# Reading a minibinder's interface with a pentatricopeptide repeat protein

The target is a pentatricopeptide repeat-containing protein from flowering plants (Mesangiospermae): MINTSEEQWWTPNSITYSVVVHGLRREGKLSEACDVTREMVNKGFFPNPVEINSLLQSLCREGKTDEAKKFLEECLNKGCAVNVVNFTTVIHGLCQKDDLTDALSLLDDMYLSNKHPDVVTYTAVIDAIDKKGRIGN

The starting minibinder has 92 residues: MEVVKKIEKELEKYFEVSEFADEFEGYILAFFIFPLYDKNGNEISEKIKKYMKKFRKKLKEEYKDKYEIELSGEIDYETKKAYLRIIFRKKN

Predicted complex (target, then binder):
């Protein structure tokens, strides 16, 4: 039996797409980075969860948490390998913007996707609930 | 990112290379980009592939206690570049 995994790692797989996406993200062209990622997926190439997370973090840093949530949900629906870290990134961003309704909705989606929230995720949500009930930080 | 710079220095012995990388909680995502043509205009894709076959094995062994390493490569004749993606997952 030929070990094809070692001999096929130089086959076309998506690295060119990943480089373009990463370059656009670093330039702050986040909408374009997401569009290239959608094209990548439409051609049957799936981004690594680490690559997905770099976009989600960048969107959240720019205050585009609604776009981050939508992008994450699109990745899920198209069969991308979305992980707990991807969910936590967006939930944390939503909590920092006091978008608690959307954070809780995404927490539910996380559960429905068989991704179990960890202590970090629950702590972020609990801290946001507590902050909303208090004056001032 | 010390590991990325160390790898860049090793690759620079043999190739003209550009790199960019980001670090996340528990992960490093790195890209290395190589022209397919040397300064004399010679196409070097087979040299790159041959070197990277050995390099992949060496890298995984050298860092096996610290990282779980995922390497993927692609040669793109339209851009005239080879692309290497390395993901470093920190071990417990």
């Amino acid at each position: 039996m030929i070990n094809t995994s070692e001999e096929q790692w130089w086959t076309p797989n998506s690295i060119t797409y990943s480089v373009v996406v990463h370059g656009l993200r670093r330039e702050g062209k986040l909408s374009e980075a997401c569009d290239v990622t959608r094209e990548m997926v439409n051609k049957g190439f799936f981004p690594n969860p680490v690559e997905i997370n770099s976009l989600l973090q960048s969107l959240c840093r720019e205050g585009k948490t609604d776009e981050a949530k939508k992008f994450l949900e699109e990745c899920l629906n198209k069969g991308c390998a979305v992980n707990v870290v991807n969910f936590t990134t967006v939930i944390h961003g939503l909590c920092q913007k006091d978008d608690l309704t959307d954070a809780l909705s995404l927490l539910d989606d996380m559960y429905l996707s068989n991704k179990h929230p960890d202590v970090v995720t629950y702590t972020a949500v609990i801290d946001a609930i507590d902050k909303k009930g208090r004056i001032g930080n | 990112m010390e590991v990325v710079k160390k790898i860049e220095k090793e690759l620079e012995k043999y190739f003209e290379v550009s790199e960019f990388a980001d670090e996340f909680e528990g992960y490093i995502l790195a890209f290395f980009i190589f022209p397919l043509y040397d300064k004399n205009g010679n196409e070097i894709s087979e040299k790159i592939k041959k070197y990277m076959k050995k390099f992949r094995k060496k890298l995984k062994e050298e860092y096996k206690d610290k990282y779980e390493i995922e390497l993927s490569g692609e040669i793109d004749y339209e851009t005239k570049k080879a692309y290497l993606r390395i993901i470093f997952r920190k071990k417990n």

The site includes a helical target surface, with I15, V19, H22, R25 and R26 on one stretch and V50 and E51 on another, and a loop bearing W9 and W10. The binder lays its four strands against the helices, while its second helix helps hold the loop. Nothing here is measured: every structure and every effect on binding is predicted. Each round alters the running best, initially the starting design.

## The sheet against the target's helices

Binder D22 forms salt bridges with target R25 and R26 and a hydrogen bond to H22, while binder Y27 rests on target V50. Would D22Y with Y27Q make a poorer binder? Yes, a far poorer one, by prediction. No reliable pose emerges, but losing the negative charge beside the arginines is a plausible cause.

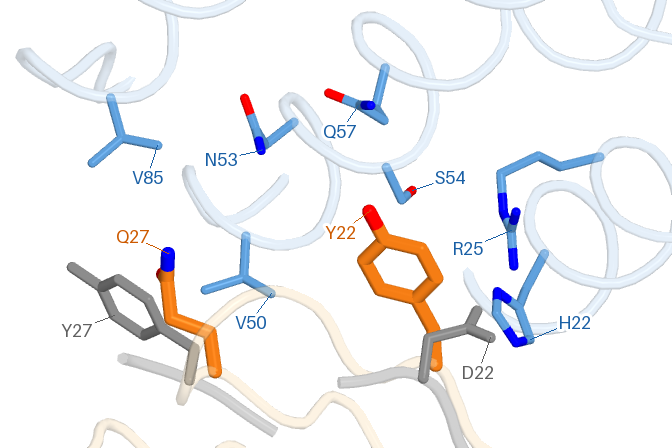
D22Y and Y27Q near target H22, R25 and V50, with old side chains gray, new ones orange and target residues blue. Each close-up shows one of several predicted models, with close polar atoms joined by dashes; the text counts only contacts that most of the models share.

Binder G73 pairs its backbone with that of target W9, and binder R85 touches target I15 and forms a salt bridge with E51. How should G73L with R85H compare with the running best? Binding is likely impaired. The complex is uncertain, so crowding by leucine and the loss of arginine's reach and charge both remain possible explanations.

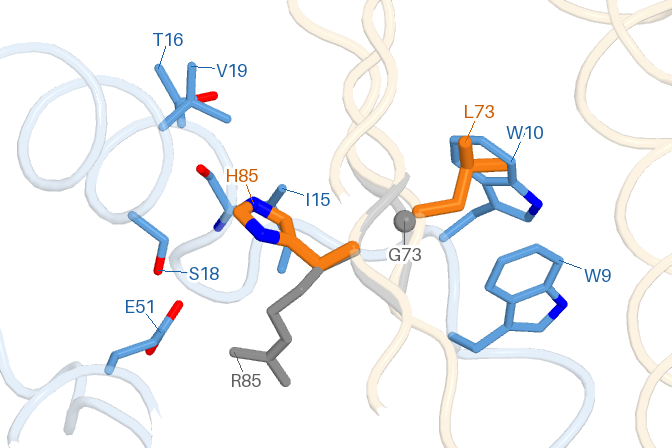
G73L and R85H, laid onto the earlier pose, near target W9, I15 and E51.

Binder E74 touches target P12 and I15 and hydrogen-bonds to T16 and the backbone of I15 and T16. What do we expect from E74R, joined by Y27F over target V50? Probably unchanged binding. R74 still reaches target I15 and T16, and F27 lies against target V50, N53 and S54, which may explain why even a charge reversal is tolerated.

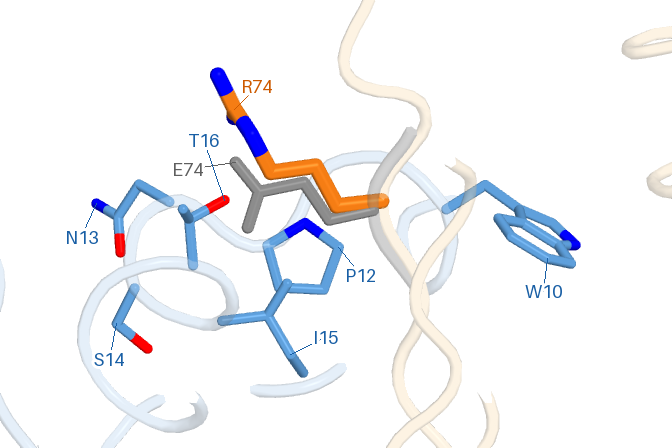
E74R beside target P12, I15 and T16.

Binder A82 has no steady partner, whereas Y83 covers target I15 and V19. Does binding go up, go down or stay flat with A82L and Y83A? The prediction is flat. L82 reaches target W10 while A83 keeps only target I15, so a gain may offset a loss.

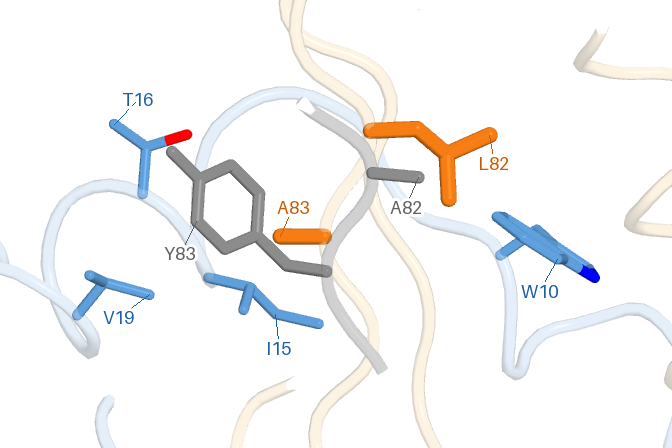
A82L and Y83A near target W10, I15 and V19.

Binder F20 leans on target H22, and binder F31 on target S18, V19 and H22. Suppose we have F20M and F31L: is the binder poorer? No, it is predicted to be about as good. Both keep those partners and M20 adds target V19, suggesting that nonaromatic side chains can cover this patch too.

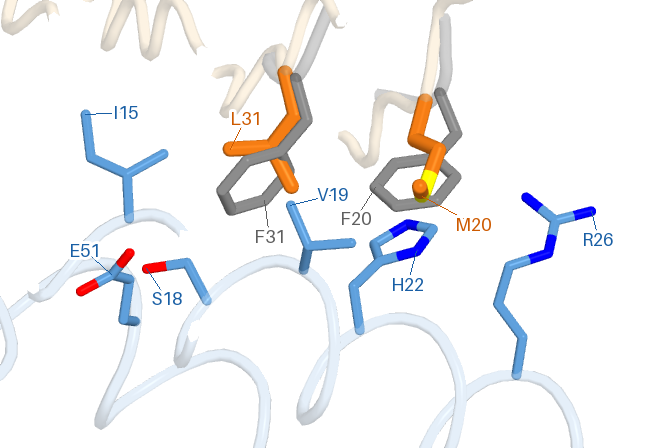
F20M and F31L against target S18, V19 and H22.

## Polar contacts and their neighbors

Binder E74 hydrogen-bonds around target T16, and binder R85 pairs with target E51. Where should E74M with R85M stand against the running best? Binding is likely much impaired. There is no dependable pose to inspect, though methionine could hardly replace either polar interaction.

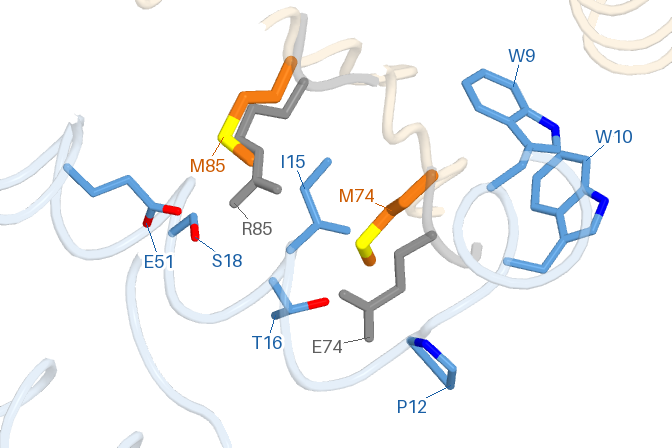
E74M and R85M near target I15, T16 and E51.

Binder K49 lies against target W10. What is the expected outcome of K49I together with E74Q, at the contact with target I15 and T16? Binding probably stays the same. I49 retains target W10, and Q74 hydrogen-bonds along the target backbone from N13 to T16. Hydrogen bonding seems to matter more than charge at position 74.

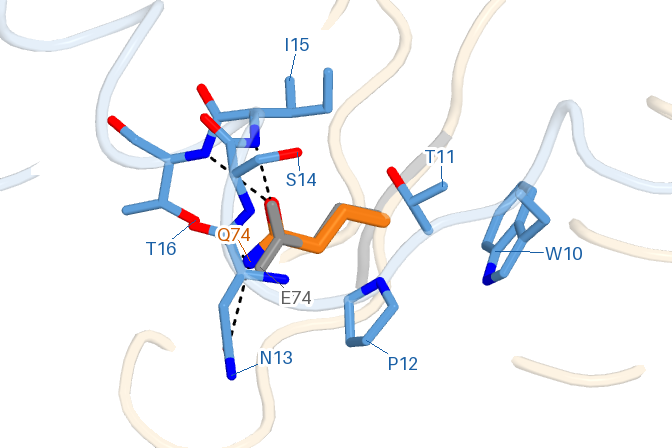
E74Q beside target N13, S14, I15 and T16.

Binder D22 pairs with target R25 and R26, and binder D76 hydrogen-bonds to target T16. Up, down or flat for D22Q with D76S? Predicted binding goes down. The binder cannot be placed with confidence; glutamine's inability to form salt bridges may be responsible, though serine may contribute.

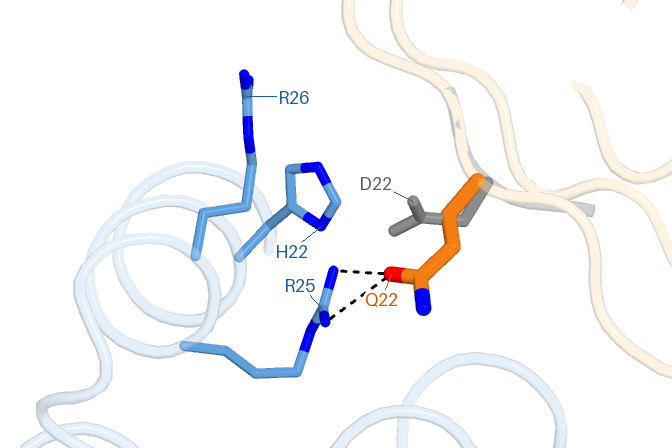
D22Q facing target H22, R25 and R26.

Binder A21 only grazes target R26, while binder Y83 sits on target I15 and V19. Would A21G with Y83Q weaken binding? No, it is modelled as about equal. G21 remains marginal and Q83 touches the same residues as tyrosine, so the ring appears dispensable.

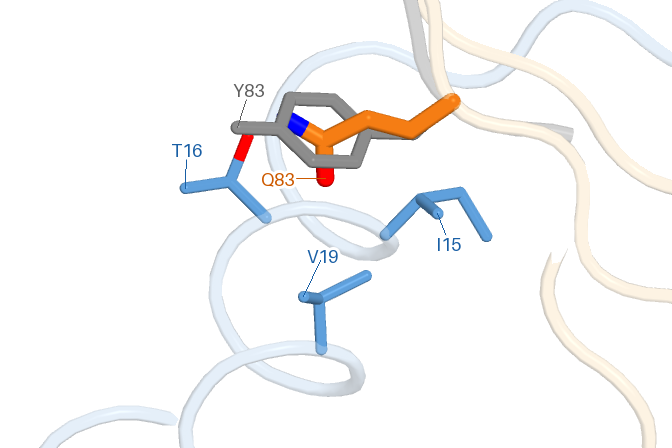
Y83Q near target I15, T16 and V19.

Return to binder D22, at the target's arginines, and binder F31, over target S18, V19 and H22. How should D22E with F31L compare with the running best? Binding is likely far weaker, and no trustworthy pose results. Because F31L is tolerated alongside F20M, suspicion falls on glutamate's extra length, although no round tests it alone.

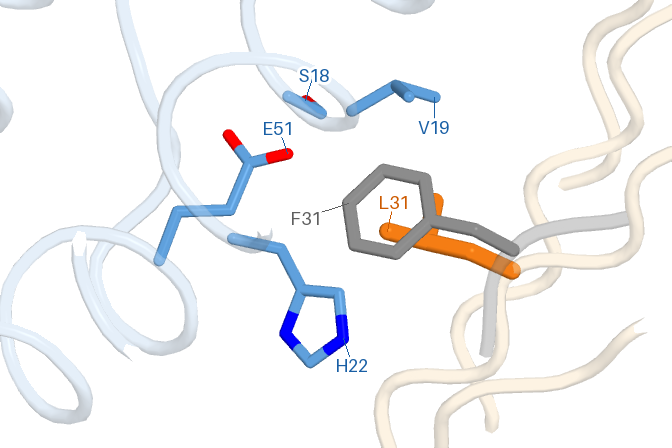
F31L near target S18, V19 and H22.

## The sheet's center and the edge beside the tryptophan loop

The starting design is still the running best, with F31 over target S18, V19 and H22, and S72 against target I15. What do we expect of F31Y with S72K? Probably improved binding, and both substitutions are carried forward. Y31 keeps the ring's partners, adds target I15 and hydrogen-bonds to target E51, whereas K72 merely brushes the target. The added hydroxyl is therefore the likelier source of the gain.

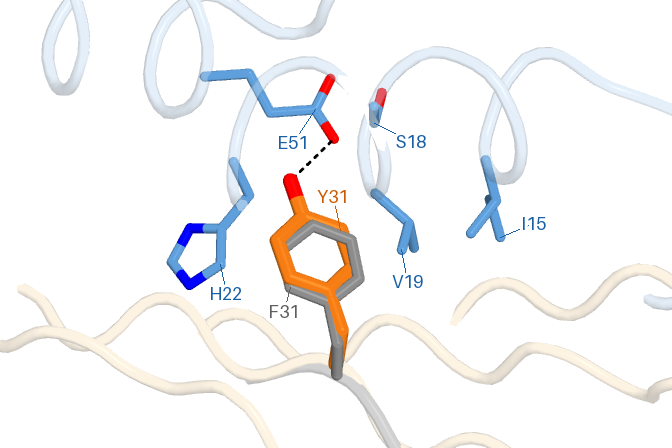
F31Y among target I15, V19, H22 and E51.

Binder L29 touches target V50 and E51, and the backbone of binder G73 now bonds to target W9 and N13. Which way, if any, does binding move with L29V and G73W? Down, in the prediction. Both new residues make only glancing contact, and the binder's second helix loses contacts with target W9 and W10. Valine may be too short, and tryptophan may push the loop away.

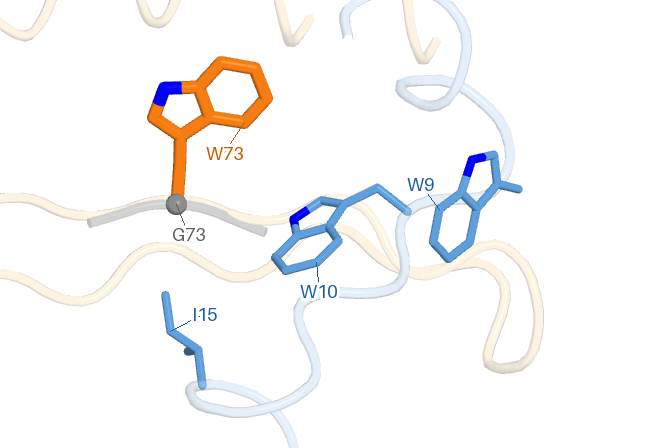
G73W near target W9, W10 and I15.

Binder K53 touches target E6, and binder E74 hydrogen-bonds to target I15 and T16. With K53E and E74D, would we have a poorer binder? No, computed binding is about as before, and neither substitution is kept. E53 hydrogen-bonds to target W9, while D74 bonds along target N13 to T16, apparently doing glutamate's job despite being shorter.

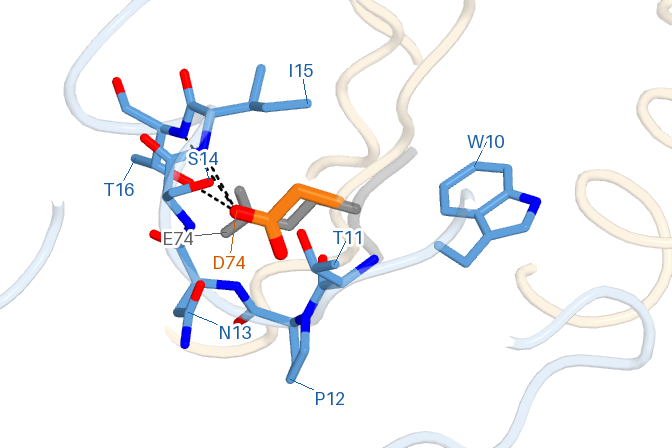
E74D beside target N13, S14, I15 and T16.

Binder L71 rests on target W9, and binder Y83 on target I15 and V19. How should L71I with Y83W fare against the running best? Binding is likely greatly impaired. Without a credible pose, contacts cannot explain this, though isoleucine's branching or tryptophan's bulk might fit badly.

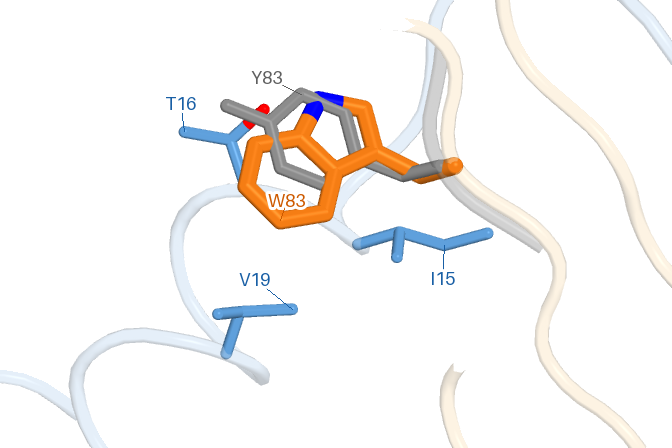
Y83W, laid onto the earlier pose, near target I15, T16 and V19.

Binder F20 lies on target H22, and binder L84 on target W9. What is the expected effect of F20S with L84I? Probably stronger binding, making this the running best. S20 hydrogen-bonds to target H22, I84 meets target W10, and new backbone bonds join binder A21 to target R26 and binder G73 to target T11. The sheet may sit more snugly, but neither substitution can claim the credit alone.

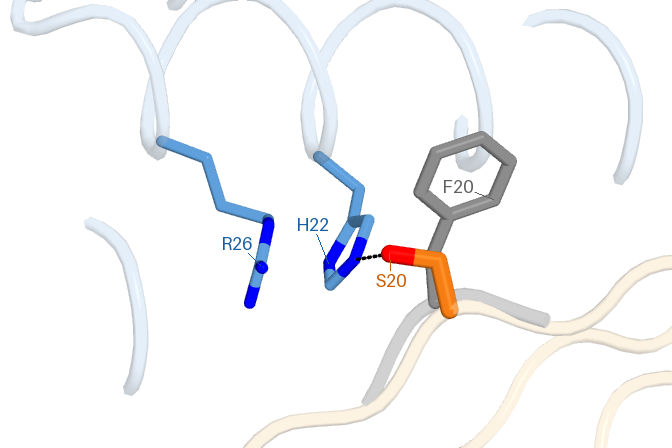
F20S beside target H22 and R26.

Binder K72 now touches target W9 and bonds to the backbone of target Q8, while binder D76 bonds to target T16. Up, down or flat with K72S and D76N? Predicted binding goes up, and both are carried forward. S72 only skims target W9 and I15, and N76 keeps the bond to target T16, so the contacts leave the gain unexplained. With serine restored, the earlier improvement looks still more like the work of binder Y31.

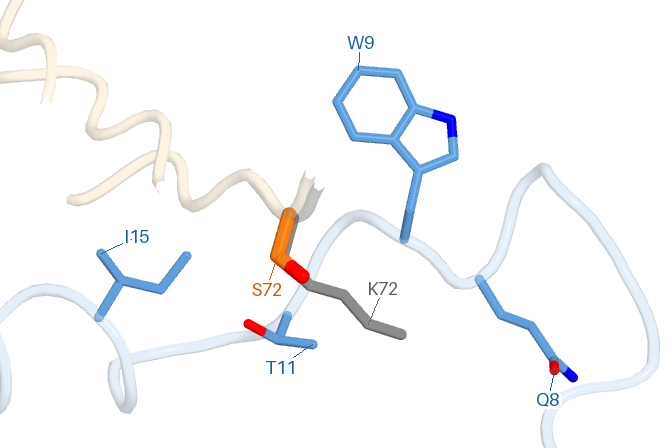
K72S near target Q8, W9 and I15.

## Charges and hydrogen bonds across the site

Binder R56 lies against target W9, and binder R85 touches target I15 and forms its salt bridge with E51. Would R56I with R85Q leave a poorer binder? Yes, a much poorer one is predicted. I56 has no stable contact. Q85 hydrogen-bonds to target N48 and E51, but binder E70 and I87 lose their hold on target N48. Neutral hydrogen bonds may be a weak replacement for the salt bridge, and the lost tryptophan contact may add to the cost.

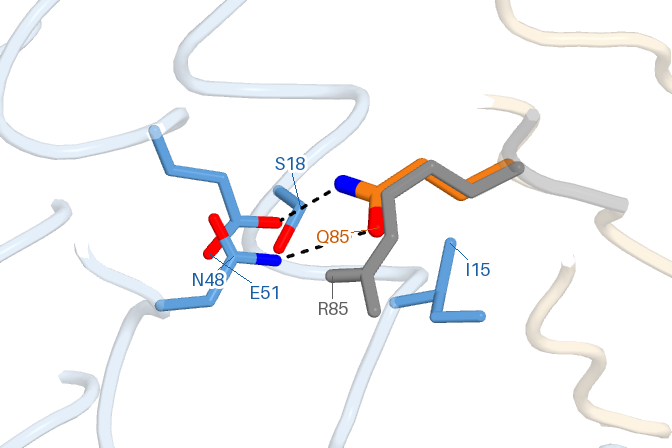
R85Q near target I15, N48 and E51.

Binder S20 bonds to target H22, and binder E74 to the target backbone from N13 to T16. Where should S20F with E74Y fall relative to the running best? Binding is likely far worse, with no convincing pose. Earlier designs accommodate F20, so the likelier problem is a rigid tyrosine ring that cannot reproduce glutamate's hydrogen bonds.

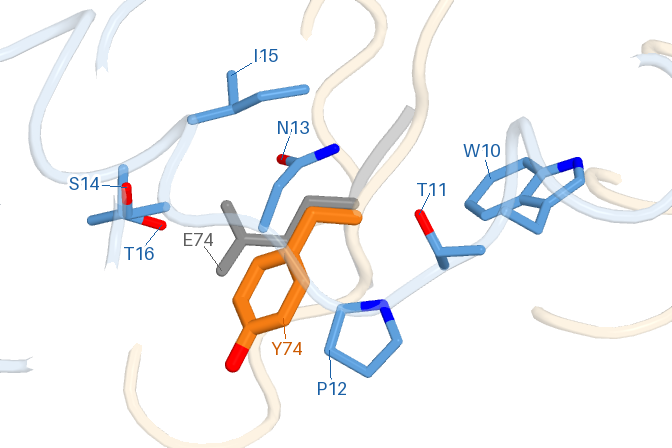
E74Y beside target N13, S14, I15 and T16.

## The whole interface

The best design overall carries F20S, F31Y, D76N and L84I, and is predicted to bind far better than the start: MEVVKKIEKELEKYFEVSESADEFEGYILAYFIFPLYDKNGNEISEKIKKYMKKFRKKLKEEYKDKYEIELSGEINYETKKAYIRIIFRKKN

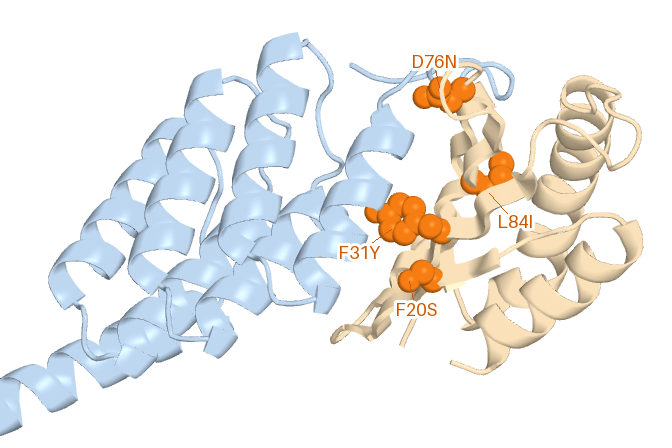
The final complex, with the target pale blue, the binder pale orange and side chains that differ from the start as orange spheres.

What, then, does this target want? Since the substitutions come in pairs, lessons about single positions are inferences. On the helical surface, the predictions favor matched charges: binder D22 facing target R25 and R26, and binder R85 facing target E51. They also favor a tyrosine at binder position 31 that both covers target V19 and bonds to E51, and a small polar S20 beside target H22.

Along the loop, they favor glycine at binder position 73 for backbone pairing, with nonpolar binder M52, L71, I75 and I84 around target W9 and W10. Binder position 74 needs a side chain that can hydrogen-bond near target T16, where glutamate, aspartate, glutamine and arginine all serve, and asparagine suits nearby position 76.

The predictions argue against neutralizing or lengthening binder D22, replacing R85, adding bulk at 73, or placing methionine or tyrosine at 74. Binder position 83 tolerates smaller side chains, but tryptophan there is best avoided, at least in combination with L71I.